A methionine on a β-strand marks this site on a DUF2917 domain-containing protein from Xanthomonas, offering a greasy, flexible side chain near histidines and charged residues. The binder is a 122-residue nanobody, numbered sequentially rather than by an antibody scheme.

Target sequence: MTVGDATAWRQSPLGSYRIEVTAWEARMSLWVDTPQIVDVRAGTVLLRFDNSCWSLETAHWHSDVALELTLRKYPGDHRPAQVVAMLNCRDRSAMVASSTVCTFAELEHTLDCFLSTGEPSPPR

Starting nanobody: QVQLVESGGGLVQAGGSLRLSCAASGSLAKFNSVGWYRQAPGKQRELVAVILMTFILDYADSVEGRSTISSDNAKNTVYLQLSSLKPEDTAVYYCNAERSRRGRRGGRDDYWGQGTQVTVSS

Predicted starting complex, target first:
Amino acid sequence: MTVGDATAWRQSPLGSYRIEVTAWEARMSLWVDTPQIVDVRAGTVLLRFDNSCWSLETAHWHSDVALELTLRKYPGDHRPAQVVAMLNCRDRSAMVASSTVCTFAELEHTLDCFLSTGEPSPPR
Amino acid sequence: QVQLVESGGGLVQAGGSLRLSCAASGSLAKFNSVGWYRQAPGKQRELVAVILMTFILDYADSVEGRSTISSDNAKNTVYLQLSSLKPEDTAVYYCNAERSRRGRRGGRDDYWGQGTQVTVSS
Repeated sequence: MTVGDATAWRQSPLGSYRIEVTAWEARMSLWVDTPQIVDVRAGTVLLRFDNSCWSLETAHWHSDVALELTLRKYPGDHRPAQVVAMLNCRDRSAMVASSTVCTFAELEHTLDCFLSTGEPSPPR
Repeated sequence: QVQLVESGGGLVQAGGSLRLSCAASGSLAKFNSVGWYRQAPGKQRELVAVILMTFILDYADSVEGRSTISSDNAKNTVYLQLSSLKPEDTAVYYCNAERSRRGRRGGRDDYWGQGTQVTVSS
């Protein structure tokens, strides 16, 4: 696995799924990259965010269907600042913050609930 | 230092079953994934199954329906139950764990066990 592939994160390793981002400017030069996930063969959107303030920070494919997303919600002053979601694109299921399992349909709500509970910053 | 120790491999007749264990030296909750891979002679290493805590992330098509990945988080151990074994399942099975580094520079750490041999006779 090479780190130098600039597009490796956009498509699953065997091409079954694709991440698309819609970039938009929230303030002067402050951009949000709102993601969605597409089933490539079916041409359908599996996951989208109704609130475009959710921004993709990083993506990592663990397999052709297993996707790790690190997400931040504009304006980014929430605690925690970032949330990790582990996705199974075949089953359309996810785990938020290594704790809460949900469906893709429930993911945005689950993420919003996680932000509202907050977590202390970890010690260094 | 994270250590992964596999066990449970061996010789089994076709149609039989085995349970492989991967014991981690620390909490499974610190990893982004724990998975099983296998490498048969003359072939490239391939994913078998991957899990985070109790959330199953994936199974390879070649073992779907014949394998179950699970975890016992209290024992920091991940299991791979193999059933209806075929001679083509003969391989060295490896445990792998991935962890994201915290901090500005990021990155990922990979940890691998030494492997356990599974041999399926006809």

All structures and mutation effects here are computed, not measured.

Initially, the binder's CDR2 loop covers that methionine, target Met86, while CDR1 and CDR3 meet target His60, His62 and Glu68. Each variant is built on the best design so far, and its mutations are kept only if it improves on that design.

Phe55→Tyr alters a CDR2 ring that rests against target Met86, Ser93, Ala94, Met95 and Val101. Predicted affinity stands far below that of the starting design. No reliable binding pose emerges, perhaps because the added hydroxyl is costly to bury in this largely nonpolar patch.

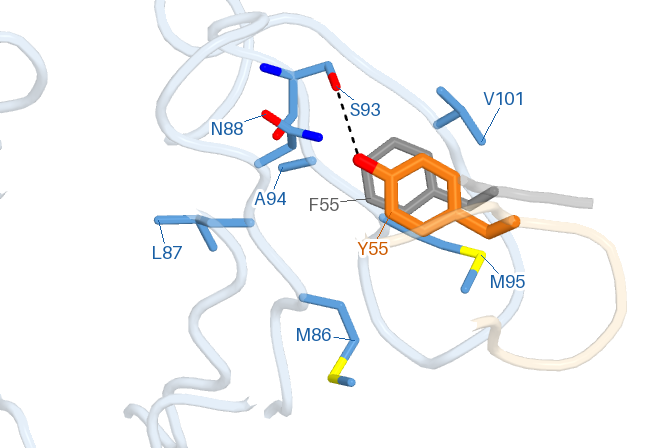
Phe55→Tyr, with the old side chain gray, the new one orange, and target residues including Met86 and Met95 blue. The close-ups each come from a single predicted structure, whose polar contacts are dashed; the discussion ignores those that don't recur across predictions.

Consider Arg102→Gln/Arg108→Met in CDR3. Arg102 has no steady partner, whereas Arg108 lies against target His60 and forms a salt bridge with Glu68. Predicted affinity is sharply lowered, and the binder's placement becomes uncertain. Losing the bridge is a plausible cause, though the two mutations are not separated.

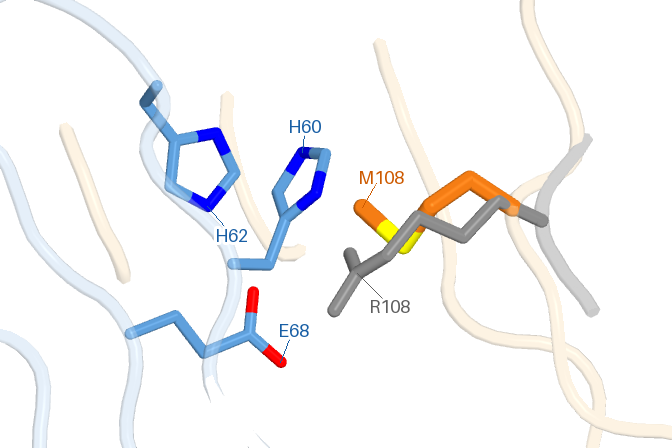
Arg108→Met, overlaid on the earlier pose, beside target His60, His62 and Glu68.

Asn32→Asp/Ile56→Val changes a CDR1 residue hydrogen-bonded to target Glu68 and a CDR2 residue whose backbone bonds to target Asn88. The thing to know is that the pair greatly weakens the modelled interaction. No convincing complex remains; aspartate facing glutamate would probably cause repulsion.

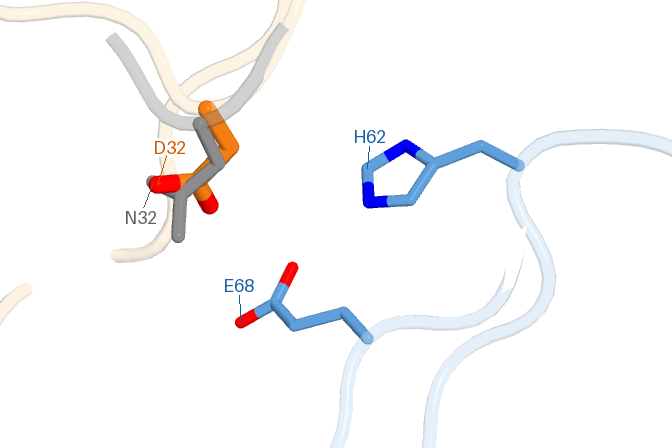
Asn32→Asp beside target His62 and Glu68.

Ser33→Leu/Arg108→Thr replaces the CDR1 serine hydrogen-bonded to target His62 and the arginine paired with target Glu68. Computed affinity falls far below that of the best design so far. The pose is unresolved, but leucine lacks the hydroxyl and threonine the charge, so either could contribute.

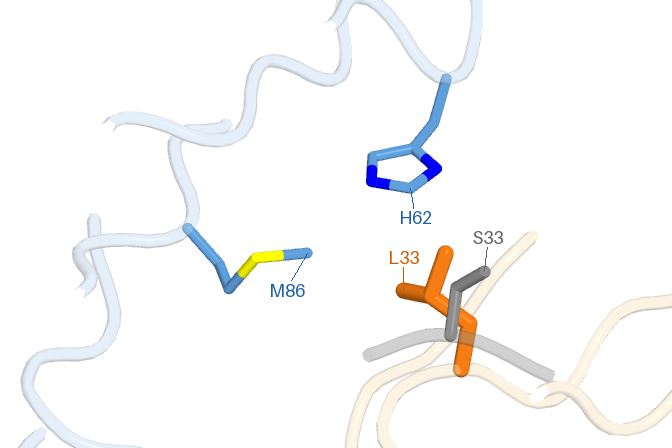
Ser33→Leu beside target His62 and Met86.

Take Thr54→Asn, at a CDR2 position without steady target contact. Predicted affinity is raised, and the mutation is carried forward. Asn54 has no steady partner either, but neighbouring Phe55 now also touches target Asn88. Asparagine readily adopts turn conformations that threonine resists, so it may help the loop settle.

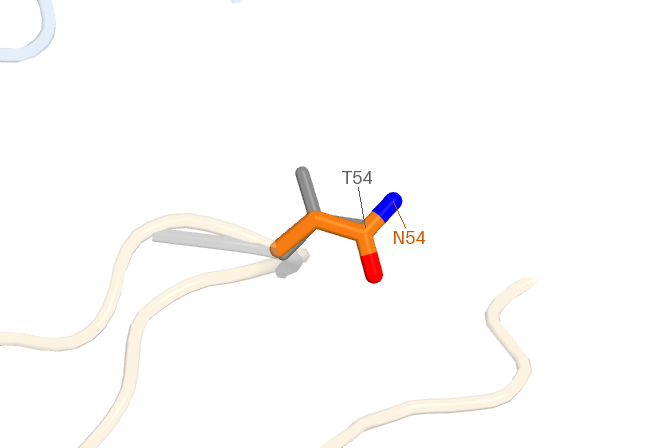
Thr54→Asn, with no target residue close enough to draw.

Met53→Gly/Arg108→Tyr changes a CDR2 methionine that grazes target Met95 and Ser98, plus the arginine, which now hydrogen-bonds to target His60 as well as bridging to Glu68. Together they greatly weaken the predicted interaction, leaving no dependable pose. Glycine may loosen CDR2 just as CDR3 loses its charge pair.

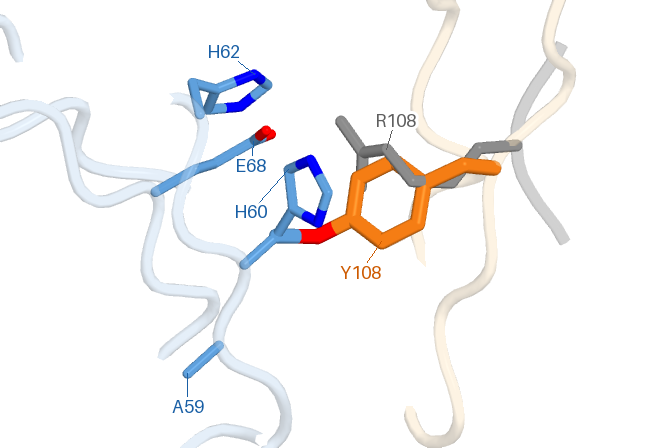
Arg108→Tyr beside target Ala59, His60, His62 and Glu68.

Arg108→Tyr alone isolates that partner of target His60 and Glu68. Modelled affinity stands below that of the best design so far. Tyrosine touches both residues and hydrogen-bonds to Glu68, while binder Phe55 loses target Asn88. A neutral hydrogen bond seems an incomplete substitute for the salt bridge.

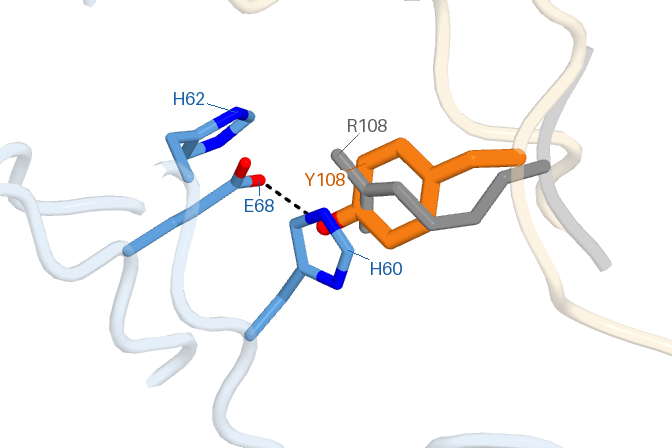
Arg108→Tyr beside target His60, His62 and Glu68.

Consider Arg105→Pro/Arg108→Tyr, which replaces the same bridging arginine and another CDR3 arginine with no steady contact. Expected affinity is greatly lowered, and the binder cannot be placed confidently. This is worse than tyrosine alone, possibly because proline limits how the loop adjusts.

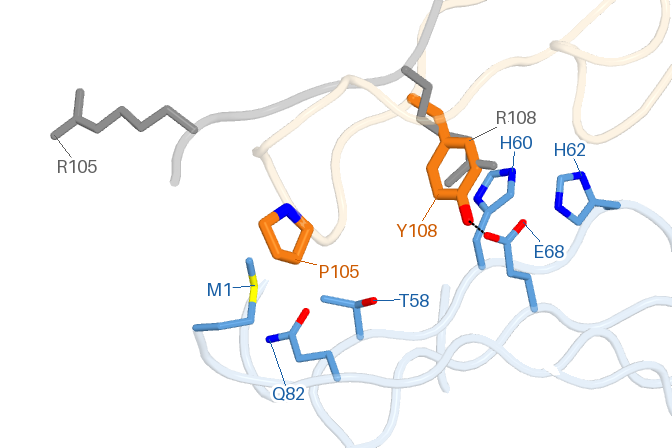
Arg105→Pro/Arg108→Tyr with target residues including Thr58, His60, Glu68 and Gln82.

Asn32→Arg/Arg108→Tyr exchanges both binder side chains that engage target Glu68. The thing to know is that this severely weakens the predicted interaction. With no trustworthy pose to inspect, we can infer only that arginine at 32 does not compensate for its removal at 108.

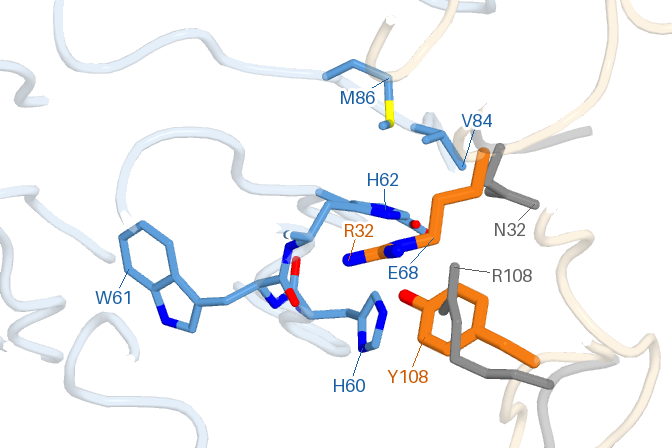
Asn32→Arg/Arg108→Tyr, overlaid on the earlier pose, near target His60, His62 and Glu68.

Leu57→Met/Asp58→Gln alters CDR2. Leu57 touches target Ala66 and Met86 and makes a backbone hydrogen bond to Asn88; Asp58 hydrogen-bonds to target Ser63, touches Val65 and forms a salt bridge with Arg90. Predicted affinity stands below that of the best design so far. In a shifted pose, Met57 has no steady contact, while Gln58 keeps the Ser63 bond and meets target His62. Losing the Arg90 bridge and the backbone bonds to Asn88 probably outweighs the new packing.

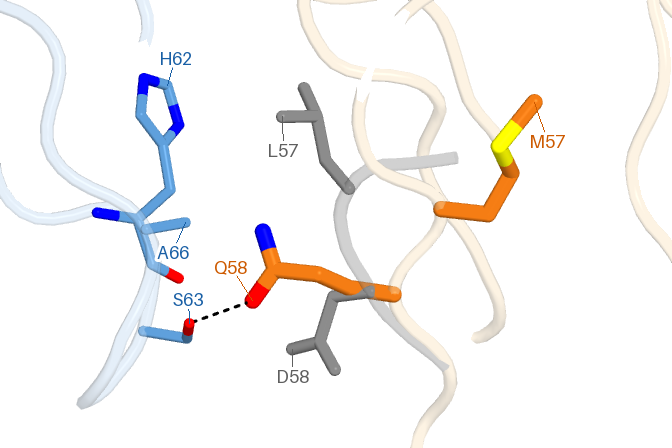
Leu57→Met/Asp58→Gln near target His62, Ser63 and Ala66, with the old binder overlaid on the new pose.

Take Arg105→Pro/Gly107→Glu, at two CDR3 positions lacking steady partners. Computed affinity is neither appreciably raised nor lowered, so neither mutation is kept. Pro105 meets target Thr58 and Glu107 stays unengaged, suggesting that these positions contribute little here.

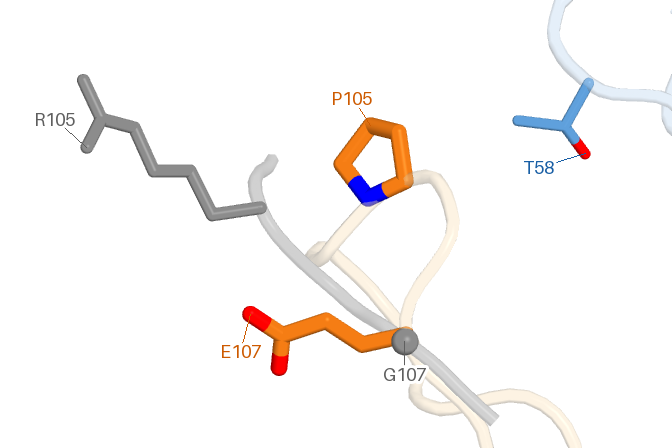
Arg105→Pro/Gly107→Glu near target Thr58, with the old binder overlaid on the new pose.

Leu57→Thr/Arg105→Pro replaces the leucine contacting target Ala66, Met86 and Asn88, and the unengaged arginine. The pair leaves predicted binding about the same and is not retained. The binder shifts: Thr57 disengages, Pro105 touches target Gln82, and Asn32 loses target Glu68. New packing may compensate, with binder Leu47 on target Ser63 and binder Leu52 on target His62 and Ala66.

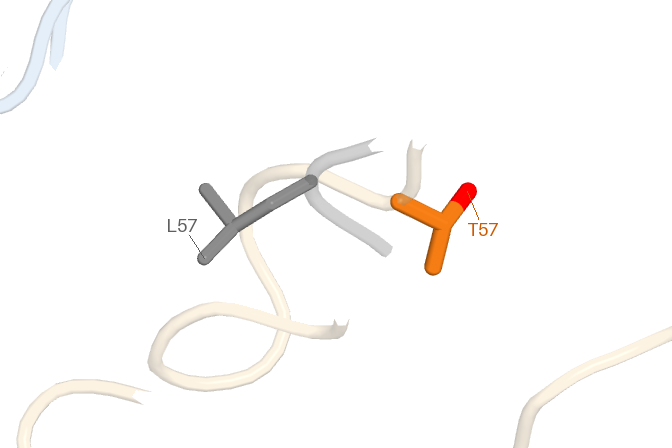
Leu57→Thr, with the old binder overlaid on the new pose and no target residue close enough to draw.

Phe55→Leu/Tyr59→Asp changes the ring covering the target's Met86–Met95 patch and a CDR2 tyrosine that only brushes target Arg90. Expected affinity stands far below that of the best design so far, with no credible pose. Leucine may cover the patch poorly, though the new charge could also matter.

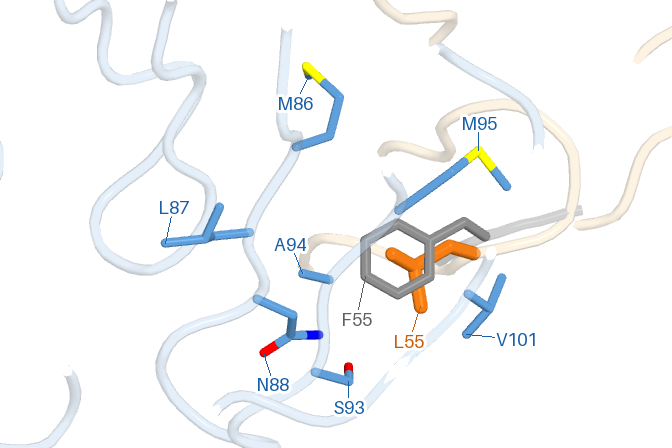
Phe55→Leu, overlaid on the earlier pose, near target Met86, Asn88 and Met95.

Consider Leu52→Val/Asp58→Trp. In CDR2, Leu52 rests on target Met86 and Met95, and Asp58 engages target Ser63, Val65 and Arg90. Predicted affinity is sharply lowered. Val52 still touches both methionines, while Trp58 keeps Ser63 and Val65 and adds Ala66 but loses the bridge. Binder Glu64 pairs with Arg90 instead, yet hydrogen bonds to target His62 and Asn88 disappear, and binder Glu98 approaches the like-charged target Glu68. Tryptophan's bulk may be distorting the fit.

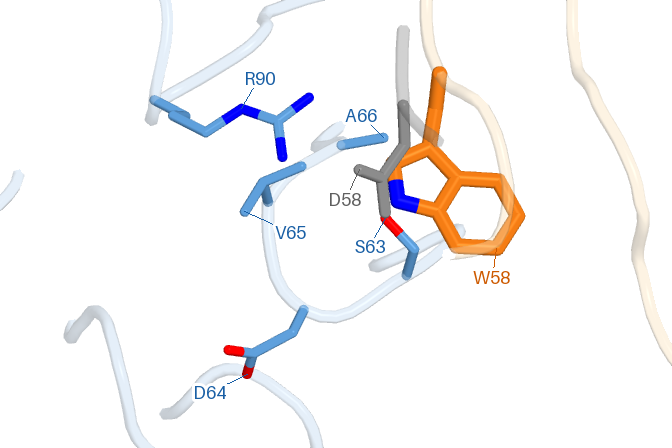
Asp58→Trp beside target Ser63, Val65, Ala66 and Arg90.

Leu52→Val/Ile56→Leu shortens the same methionine-facing leucine and replaces the isoleucine whose backbone bonds to target Asn88. The thing to know is that this strengthens the modelled interaction, so both mutations are carried forward. The pose shifts, placing Val52 on target His62 and Met86, Leu56 on target Ala66 and Asn88, and framework Leu47 on target Ser63. This packing apparently outweighs binder Asn32 loosening from target Glu68 and binder Phe55 leaving target Val101, though neither mutation can take sole credit.

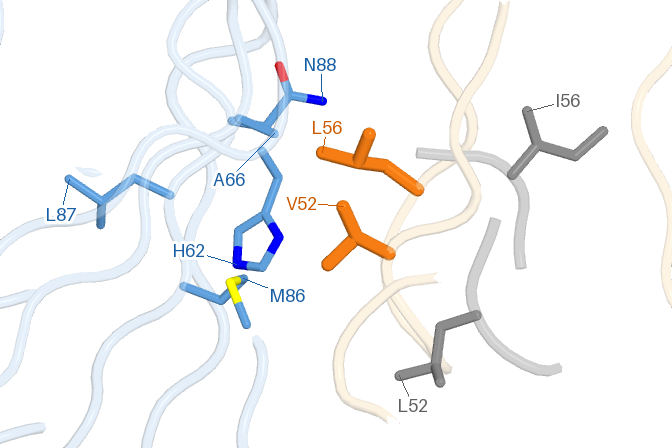
Leu52→Val/Ile56→Leu near target His62, Ala66, Met86 and Asn88, with the old binder overlaid on the new pose.

Phe55→Lys/Arg108→Met replaces the ring on the target's methionines and the arginine at target His60 and Glu68. Computed affinity stands far below that of the best design so far. No clear pose survives, as might follow from putting charge on a greasy patch while removing it from a salt bridge.

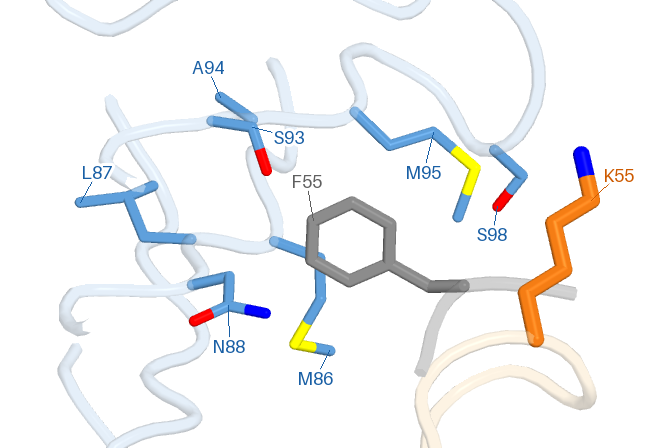
Phe55→Lys beside target Met86, Asn88 and Met95.

Take Ser100→Ala/Arg108→Tyr, where both original CDR3 residues engage target Glu68, by hydrogen bond and salt bridge respectively. Predicted affinity is lowered. Ala100 has no steady contact, while Tyr108 touches target His60 and His62 and hydrogen-bonds to Glu68. Again, aromatic packing seems not to repay the lost polar interactions.

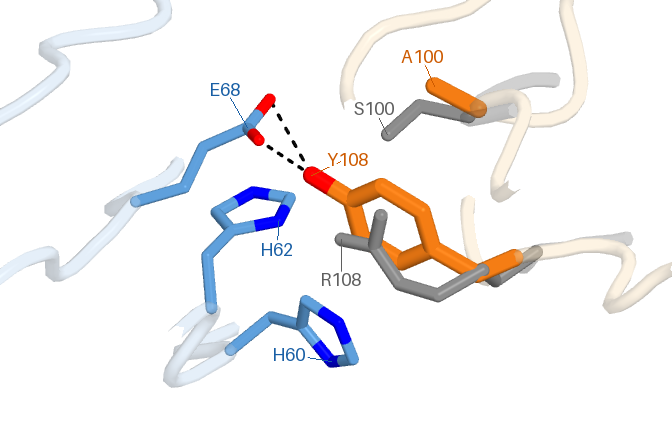
Ser100→Ala/Arg108→Tyr beside target His60, His62 and Glu68.

Asn32→Arg/Arg105→Pro changes an asparagine that now only skims target His62 and Glu68, and the unengaged CDR3 arginine. The pair strengthens the predicted interaction and is kept. Arg32 lies against both target residues and forms a salt bridge with Glu68, while Pro105 just grazes target Thr58. The bridge is the likelier explanation, though it is not isolated. Unlike the earlier Arg32 variant, this one retains Arg108 and starts from the shifted pose.

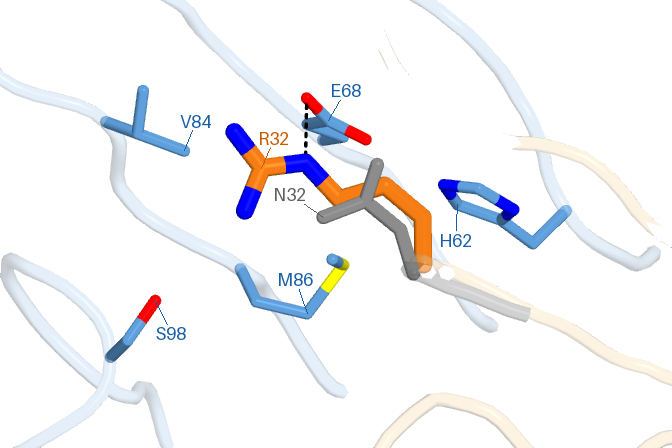
Asn32→Arg with target residues including His62 and Glu68.

The best design overall carries Asn32→Arg/Leu52→Val/Thr54→Asn/Ile56→Leu/Arg105→Pro. Its interface is confidently modelled, and its predicted affinity stands far above that of the start.

Final nanobody: QVQLVESGGGLVQAGGSLRLSCAASGSLAKFRSVGWYRQAPGKQRELVAVIVMNFLLDYADSVEGRSTISSDNAKNTVYLQLSSLKPEDTAVYYCNAERSRRGRPGGRDDYWGQGTQVTVSS

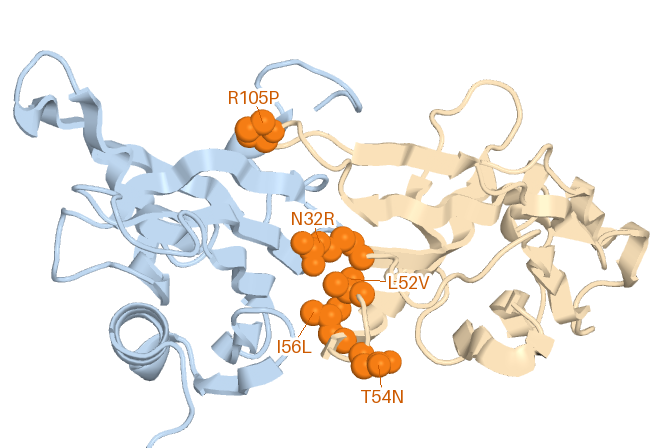
The final complex, with the target pale blue, the binder pale orange and the mutated side chains as orange spheres.

The predictions favor nonpolar CDR2 packing around target Met86: phenylalanine at binder position 55, supported by Val52, Met53 and Leu56, with Asn54 possibly shaping the loop. They also favor complementary charges, with binder Arg32 and Arg108 together at target Glu68 and binder Asp58 at target Arg90. Binder Ser33 and Glu98 supply hydrogen bonds to target His62 and His60, respectively.

The clearest things to avoid, each modelled alone, are tyrosines at binder positions 55 and 108; indeed, every variant lacking Arg108 fares worse. Paired mutations argue more tentatively against leucine or lysine at 55, an acid at 32, a bulky nonpolar residue at 33, and loss of the negative charge at 58.